The target was a secreted protein, or possibly one domain of it: MPRNLCLIRPCLGLTTRIECEIRPLAGENGLWTLLCAAGMAGAQPTAIKAQGPFYGPFVAEGVLEAIADCLAQQGYVVADDPPIWQLHLQAELRRINGERTRNLGDFQFHPEP

The starting binder was a nanobody, numbered sequentially here rather than by an antibody scheme: QVQLVESGGALVQPGGSLRLSCAASGFTISSYPSRWYRQAPGKEREWVAGMFRKTGITSYEDSVKGRFTISRDDARNTVYLQMNSLKPEDTAVYYCNVGDEGEYWGQGTQVTVSS

This is the structural model for those sequences.
């Protein structure tokens, strides 16, 4: 199963680009996330989204395959060039992992009336 | 009866090449996503490469990218792993894995890269 995906669609001199990665979440807990960035080729991404958490990589694979099938039907093809937004996706993963750490610490928070 | 059988593992010198085969019987391999995993002695099994069923889009673990190629021959109901520029670090038992939930595994084939 692919764990990363880089697709482009050239249209009228413009090229849209989508990059996705499946990554394990921190904590060795068997949880995974799917990170996607979208935008114009040669620019910074205009959208970054995460889906999950998923129990195991195979569920995340299924979601990524559905996305790939949909994008292929819209005229996206595999990009020949290396990924250009890996740092953006890595930053989003760090943000998600930081949020999860804070939320675990908040579980013992005294509930309000 | 569903079965996956890997073959093609061998002893090879560094820089050499091998092609692994994974023949499926009892089901159509192109109906499911395909994967290769490997496990070195004393290590956890790790994902190496994968292929989507319909689009044929592939992806690789960083350490093998550019050296390994996953492919599929639907007429022979077989998935392949072409391994080039082999390194001692590639020494492992290689496993074929197929299915939406990774439910089908072969028994593995040994690849040893040593001078």
């Amino acid at each position: 199963m692919p764990r990363n995906l880089c697709l482009i669609r050239p249209c009228l001199g413009l090229t849209t680009r989508i990059e996705c990665e499946i990554r394990p979440l921190a904590g060795e807990n068997g949880l995974w996330t799917l990170l996607c960035a979208a935008g114009m080729a040669g620019a910074q991404p205009t959208a970054i989204k995460a889906q999950g958490p998923f129990y195991g990589p195979f569920v995340a694979e299924g979601v990524l395959e559905a996305i790939a099938d949909c994008l292929a039907q819209q005229g996206y093809v595999v990009a020949d060039d290396p990924p250009i937004w890996q740092l953006h996706l890595q930053a989003e993963l760090r943000r998600i992992n930081g949020e999860r750490t804070r939320n675990l610490g908040d579980f013992q928070f005294h509930p309000e009336p | 009866q569903v079965q996956l059988v890997e073959s093609g593992g061998a002893l090879v010198q560094p820089g050499g090449s091998l092609r692994l085969s994974c023949a499926a019987s009892g089901f159509t391999i192109s109906s499911y996503p395909s994967r290769w995993y490997r496990q070195a002695p004393g290590k956890e099994r790790e994902w190496v490469a994968g292929m989507f069923r319909k689009t044929g889009i592939t992806s690789y673990e960083d350490s093998v990218k550019g050296r390994f190629t996953i492919s599929r021959d639907d007429a022979r109901n077989t998935v392949y792993l072409q391994m080039n520029s082999l390194k001692p670090e590639d020494t492992a038992v290689y496993y074929c894995n197929v299915g939406d939930e990774g439910e089908y595994w072969g028994q593995g084939t040994q690849v040893t890269v040593s001078s």

All structures and outcomes were computed, not measured, with changes in binding read from how a structure prediction model scored each variant's interface.

The first variant was P33Y, in the binder's CDR1, where the proline only grazed the target's E65. By the score it was far inferior to the starting design. The model could not place the binder with confidence, so there were no new contacts to inspect. A rigid aromatic ring may have been hard to fit here.

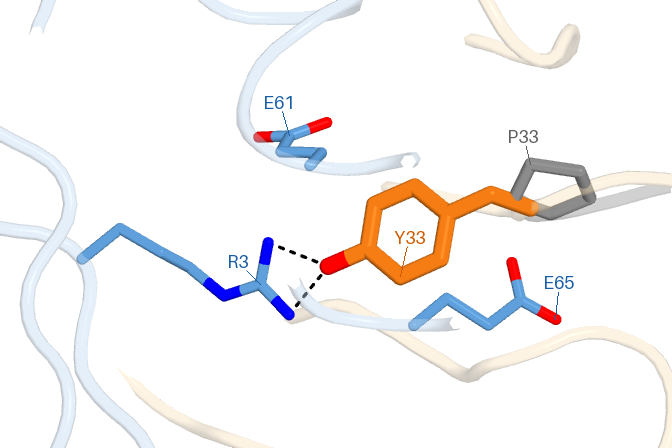
P33Y near the target's R3, E61 and E65, with the old side chain in gray, the new one in orange and target residues in blue. These views use one predicted model apiece and draw its polar contacts as dashes; the discussion ignores those that don't recur across predictions.

M51S+F52Y+D100Y changed two loops. In CDR2, M51 brushed the target's M1 and P2, while F52 lay against both, along with L64, E65 and A68. In CDR3, D100 sat near the target's like-charged E65. The combination scored as far inferior and gave no reliable complex, and the blame could not be assigned to any one mutation.

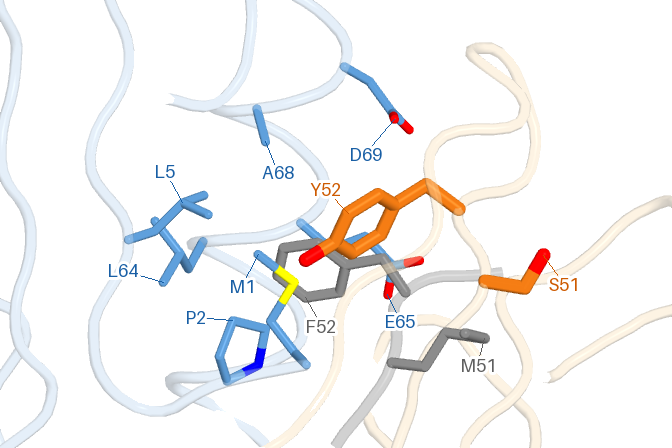
F52Y and M51S among target residues including M1, P2, L64, E65 and A68.

F52L changed only the phenylalanine that bridged the target's N-terminus and the helix carrying E65 and A68. It too was far inferior, leaving the starting design as the running best. No convincing placement emerged. Leucine is hydrophobic, but its shorter, branched side chain may not have spanned the two surfaces.

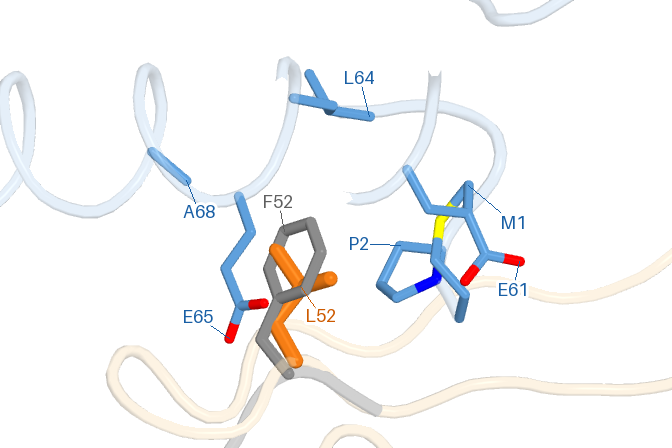
F52L, overlaid on the earlier pose, with the target's M1, P2, L64, E65 and A68.

S34T added a methyl group to a CDR1 residue whose backbone hydrogen-bonded to the backbone of the target's M1. This variant was superior by the score and became the running best. The same hydrogen bond remained, so the contacts did not explain the gain. Threonine's branched side chain might have steadied the local backbone.

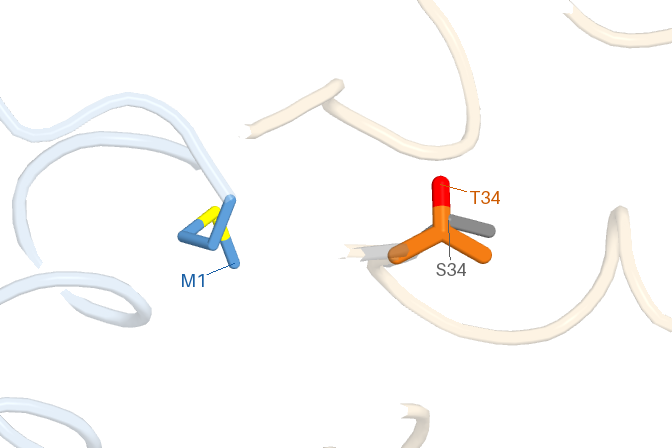
S34T beside the target's M1.

On that background, S59D put an acid in CDR2, where serine rested against the target's P2 and N4. The score judged it far inferior, and the binder's position became uncertain. A carboxylate is costly to strip of water, which may have made it a poor match for this close contact.

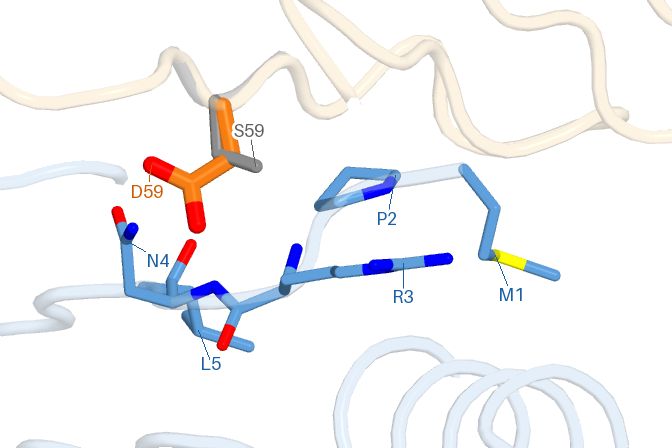
S59D, overlaid on the earlier pose, with target residues M1 through L5.

P33Y was then tried with T34 in place, in a design where the proline leaned on the target's M1. The result was far inferior to the running best. The tyrosine lay against the target's G62 and E65 and hydrogen-bonded to E65, as did the backbone of the binder's K54. Those additions did not account for the drop, though giving up the M1 contact may have mattered.

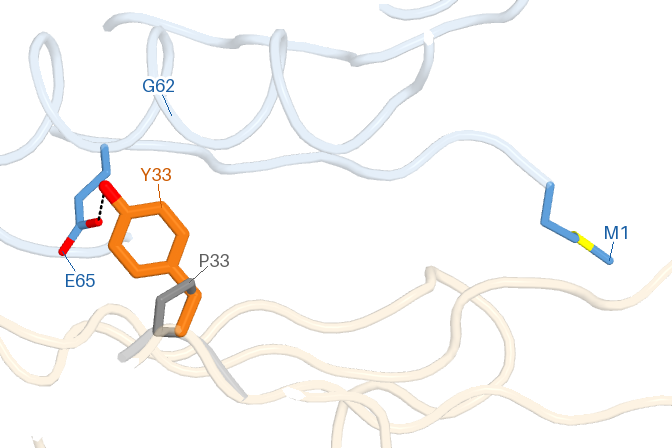
P33Y with the target's M1, G62 and E65.

G102E replaced a CDR3 glycine that just reached the target's F58. It came out far inferior. The glutamate found no lasting partner, although the binder's E103 now met F58. The loop may have needed glycine's flexibility, or been ill served by another acid near an acidic target helix.

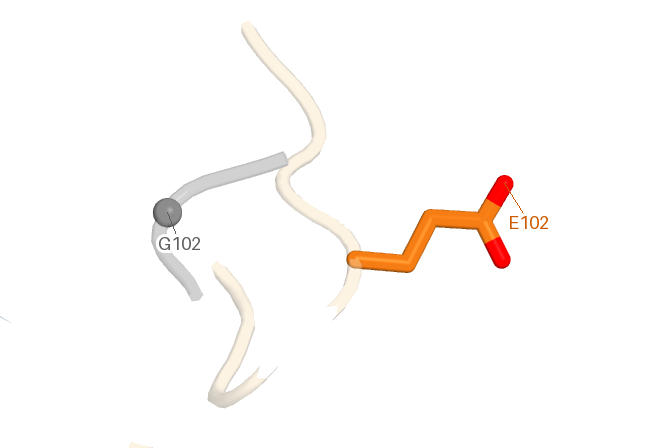
G102E, with the old binder overlaid on the new pose and no target residue near enough to draw.

G50W+R53Y+S59Y brought three aromatic residues into CDR2. G50 had skimmed the target's M1 and P2, and S59 had rested on P2 and N4. R53 had lain against the target's E65, forming a salt bridge and a backbone hydrogen bond. Far inferior by the score, this variant yielded no trustworthy complex. Crowding and the missing positive charge were both plausible causes.

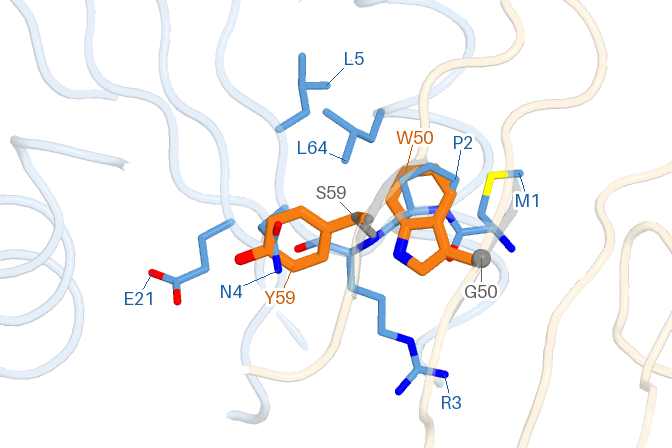
S59Y and G50W, overlaid on the earlier pose, with the target's M1 through L5, E21 and L64.

M51W enlarged a CDR2 residue that had only glancing contact with the target's M1 and P2. The variant was far inferior, and the model could not settle on a binding position. So light a contact explained little, but tryptophan might have disturbed the nanobody's own packing beneath the loop.

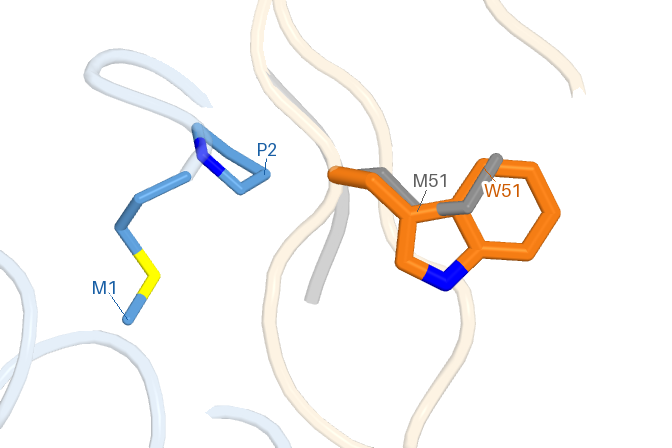
M51W, overlaid on the earlier pose, near the target's M1 and P2.

T34P+G50S+I57N altered three binder contacts: the backbone hydrogen bond from T34 to the target's M1, the light touch of G50 on M1 and P2, and the packing of I57 against V78. It proved far inferior, and the binder docked differently. P34 had no stable contact, S50 hydrogen-bonded to the target's E65, and N57 grazed the target's A72. Proline lacks a backbone NH, which could have undone the pairing with M1, but any of the three mutations may have contributed.

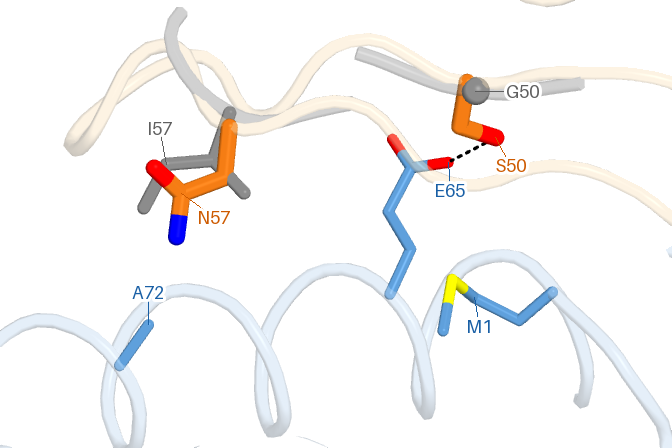
I57N and G50S with the target's M1, E65 and A72, the old binder overlaid on the new pose.

T55S removed a methyl group from a CDR2 threonine that sat against the target's D69. This was inferior by the score, though less drastically than the earlier losses. Serine formed a hydrogen bond to D69, which apparently did not make up for the threonine's packing.

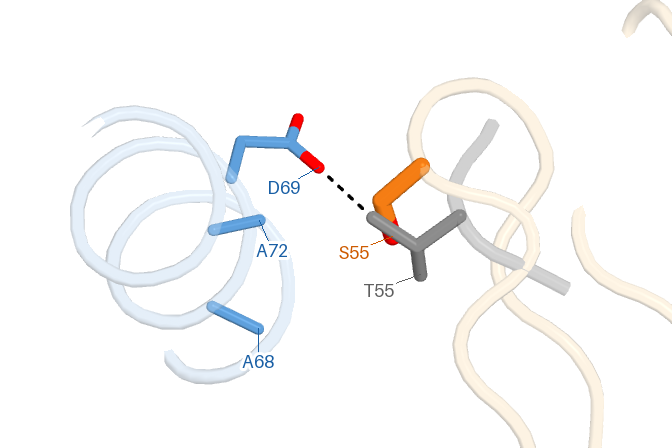
T55S near the target's A68, D69 and A72.

R35M took the charge from a CDR1 arginine that lay along the target's M1 and F58 and formed a salt bridge with E61. The score put it far below the running best, and no dependable pose was found. Methionine can mimic arginine's hydrocarbon stem but not its charged tip, suggesting that the salt bridge mattered.

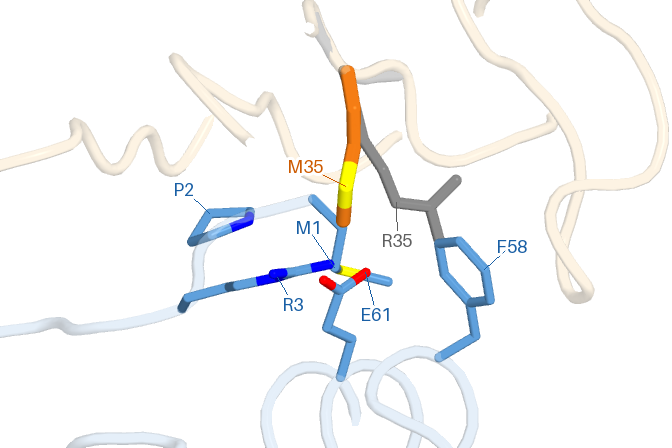
R35M, overlaid on the earlier pose, with target residues including M1, F58 and E61.

F52M revisited the CDR2 phenylalanine nestled among the target's M1, P2, L64, E65 and A68. It was superior, and M52 joined T34 in the running best. Methionine kept the same partners, while the binder's T55 eased away from the target's D69 and its D100 came near the target's E65. Since leucine had fared so badly, hydrophobicity alone seemed insufficient. A long, flexible, unbranched chain probably fitted this space better.

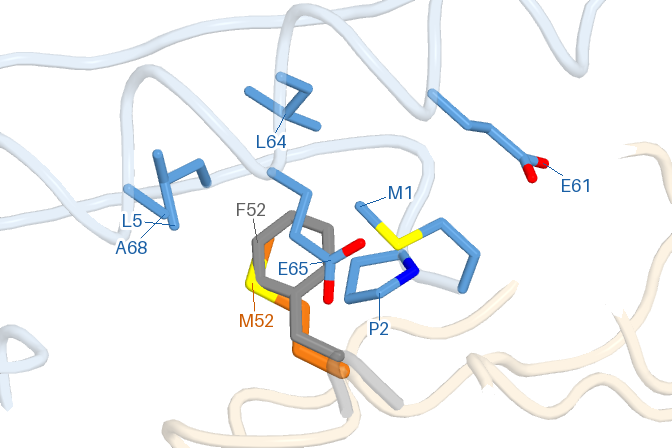
F52M among target residues including M1, P2, L64, E65 and A68.

S59D returned on this new background, where the binder's serine touched the target's P2 and N4 and hydrogen-bonded to the backbone of R3. Once again it was far inferior. The binder shifted, leaving the aspartate with only a faint contact to the target's F58. Together, the variants at position 59 suggested that this stretch of target backbone preferred a small, neutral partner.

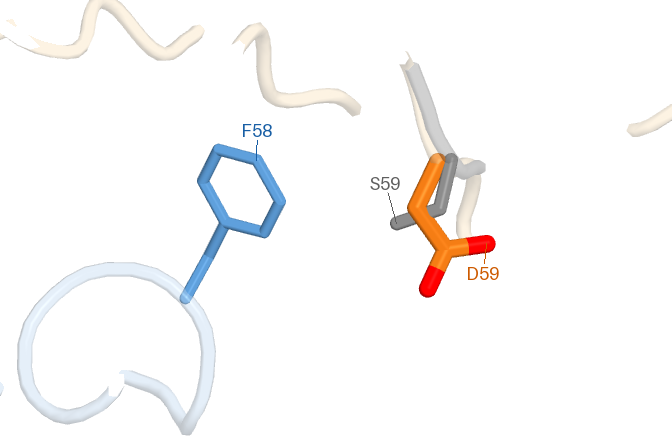
S59D and the target's F58, with the old binder overlaid on the new pose.

I57N, now on its own, replaced a CDR2 isoleucine tucked against the target's L5 and V78. The outcome was a far inferior score, with the binder's placement left in doubt. A polar amide was probably a poor substitute on a patch made of two hydrocarbon side chains.

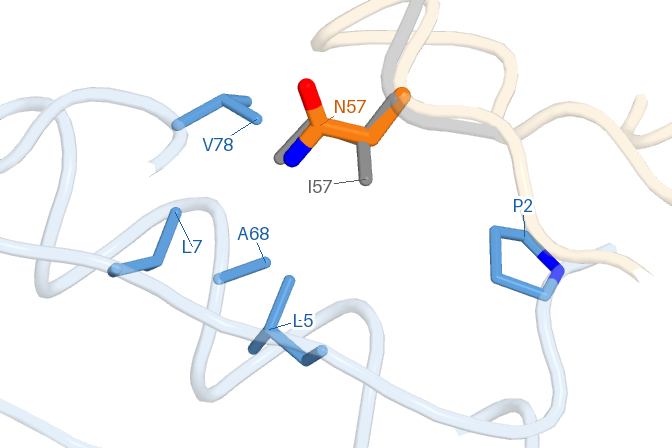
I57N, overlaid on the earlier pose, with the target's P2, L5, L7, A68 and V78.

R53K exchanged one positive residue for another in CDR2, where arginine held the target's E65 through a salt bridge and a backbone hydrogen bond. The score was essentially unchanged, and the running best kept arginine. Lysine retained the backbone bond and lay against E65 without the salt bridge, while the binder's K54 added its own backbone bond to E65. The gains and losses may have cancelled.

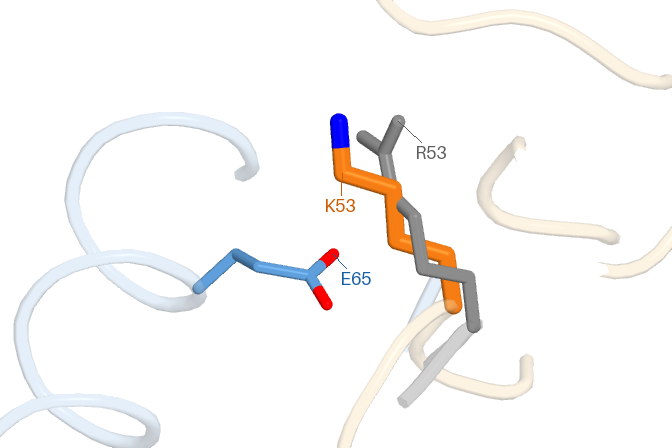
R53K beside the target's E65.

E101D shortened a CDR3 acid that made marginal contact with the target's F58. By the score, the variant was far inferior. Aspartate had no consistent contact with the target, but losing so faint a touch did not readily explain so large a drop.

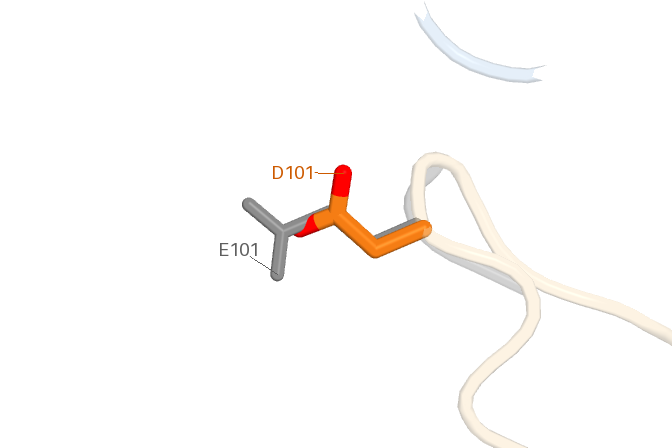
E101D, with the old binder overlaid on the new pose and no target residue within drawing range.

G50A added a single methyl group where the binder's CDR2 passed close to the target's M1 and P2. This was far inferior as well, and the model offered no firm arrangement for the pair. Every variant that replaced this glycine had fared badly, suggesting that the target's N-terminus needed the space a side chain would fill.

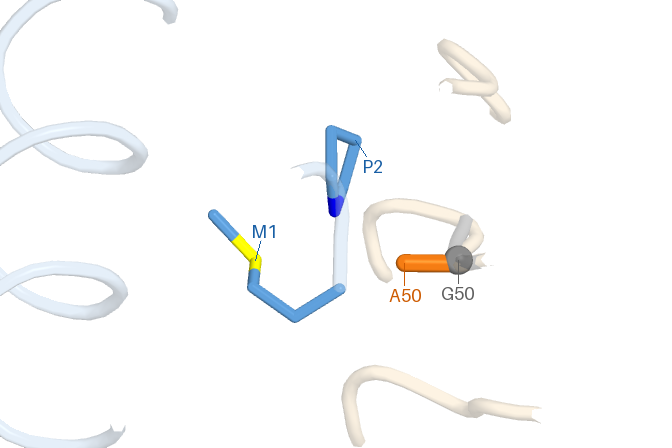
G50A, overlaid on the earlier pose, next to the target's M1 and P2.

I29L+P33R+T55R spanned CDR1 and CDR2. The binder's I29 had no regular target contact, P33 rested on the target's M1, and T55 now only brushed the target's D69 and A72. The variant was superior by the score and became the running best. L29 stayed out of the interface, R33 kept the M1 contact and added a salt bridge to the target's E65, and R55 paired with D69 while lying against A72.

Elsewhere, the binder's D100 was no longer close to E65, although its R35 now neared the target's like-charged R3. The binder's W47 also lost a hydrogen bond to the backbone of M1, and its M52 lost touch with the target's L64. Better charge matching along the acidic helix was a likely reason for the gain, but none of the three mutations was tested alone.

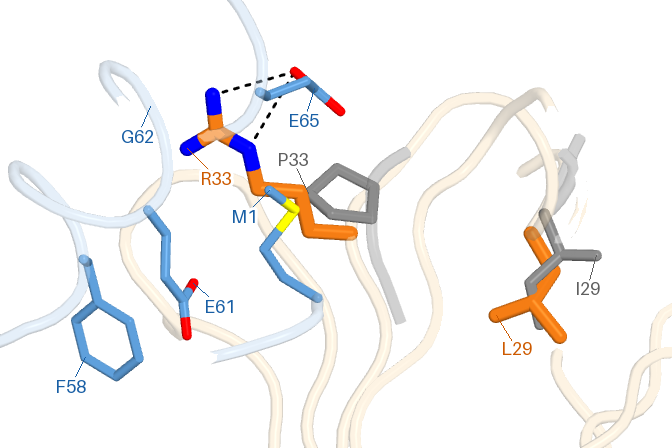
P33R and I29L with the target's M1, F58, E61, G62 and E65.

That variant was the best overall. Carrying I29L+P33R+S34T+F52M+T55R, it was far superior to the starting design by the score, and its interface was predicted with confidence.

Its sequence was: QVQLVESGGALVQPGGSLRLSCAASGFTLSSYRTRWYRQAPGKEREWVAGMMRKRGITSYEDSVKGRFTISRDDARNTVYLQMNSLKPEDTAVYYCNVGDEGEYWGQGTQVTVSS

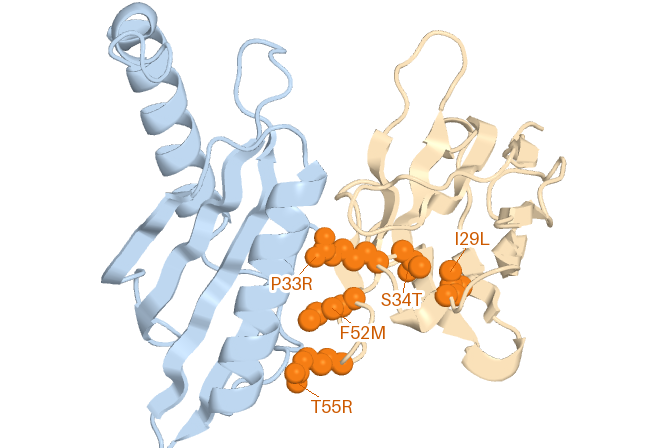
The whole final complex, with the target in pale blue, the binder in pale orange and the side chains that differ from the start as orange spheres.

Taken together, the predictions favored a binder that cradled the target's N-terminus and presented positive charge to its acidic helix. At the N-terminus, the backbones of the binder's T34 and M51 hydrogen-bonded to the target's M1. Framework residue W47 lay against the target's P2 and R3, and framework residue Y37 hydrogen-bonded to R3. Nearby binder positions did best when small: glycine at 50, and serine at 59 to bond with the backbone of the target's R3 and N4.

Along the helix, the favored design paired binder arginines with target acids: R35 with E61, R33 and R53 with E65, and R55 with D69. Lysine served about equally well at 53. The hydrophobic contacts called for a flexible methionine at binder position 52, spanning the target's P2 and the helix, and an isoleucine at 57 against the target's P2, L5 and V78.

As for what to avoid in the binder, the predictions went against tyrosine at 33, loss of the charge at 35, added bulk at 50 or 51, leucine at 52, serine at 55, a polar amide at 57 and an acid at 59. They also favored leaving E101 and G102 in CDR3 alone, even though both had only slight contact with the target.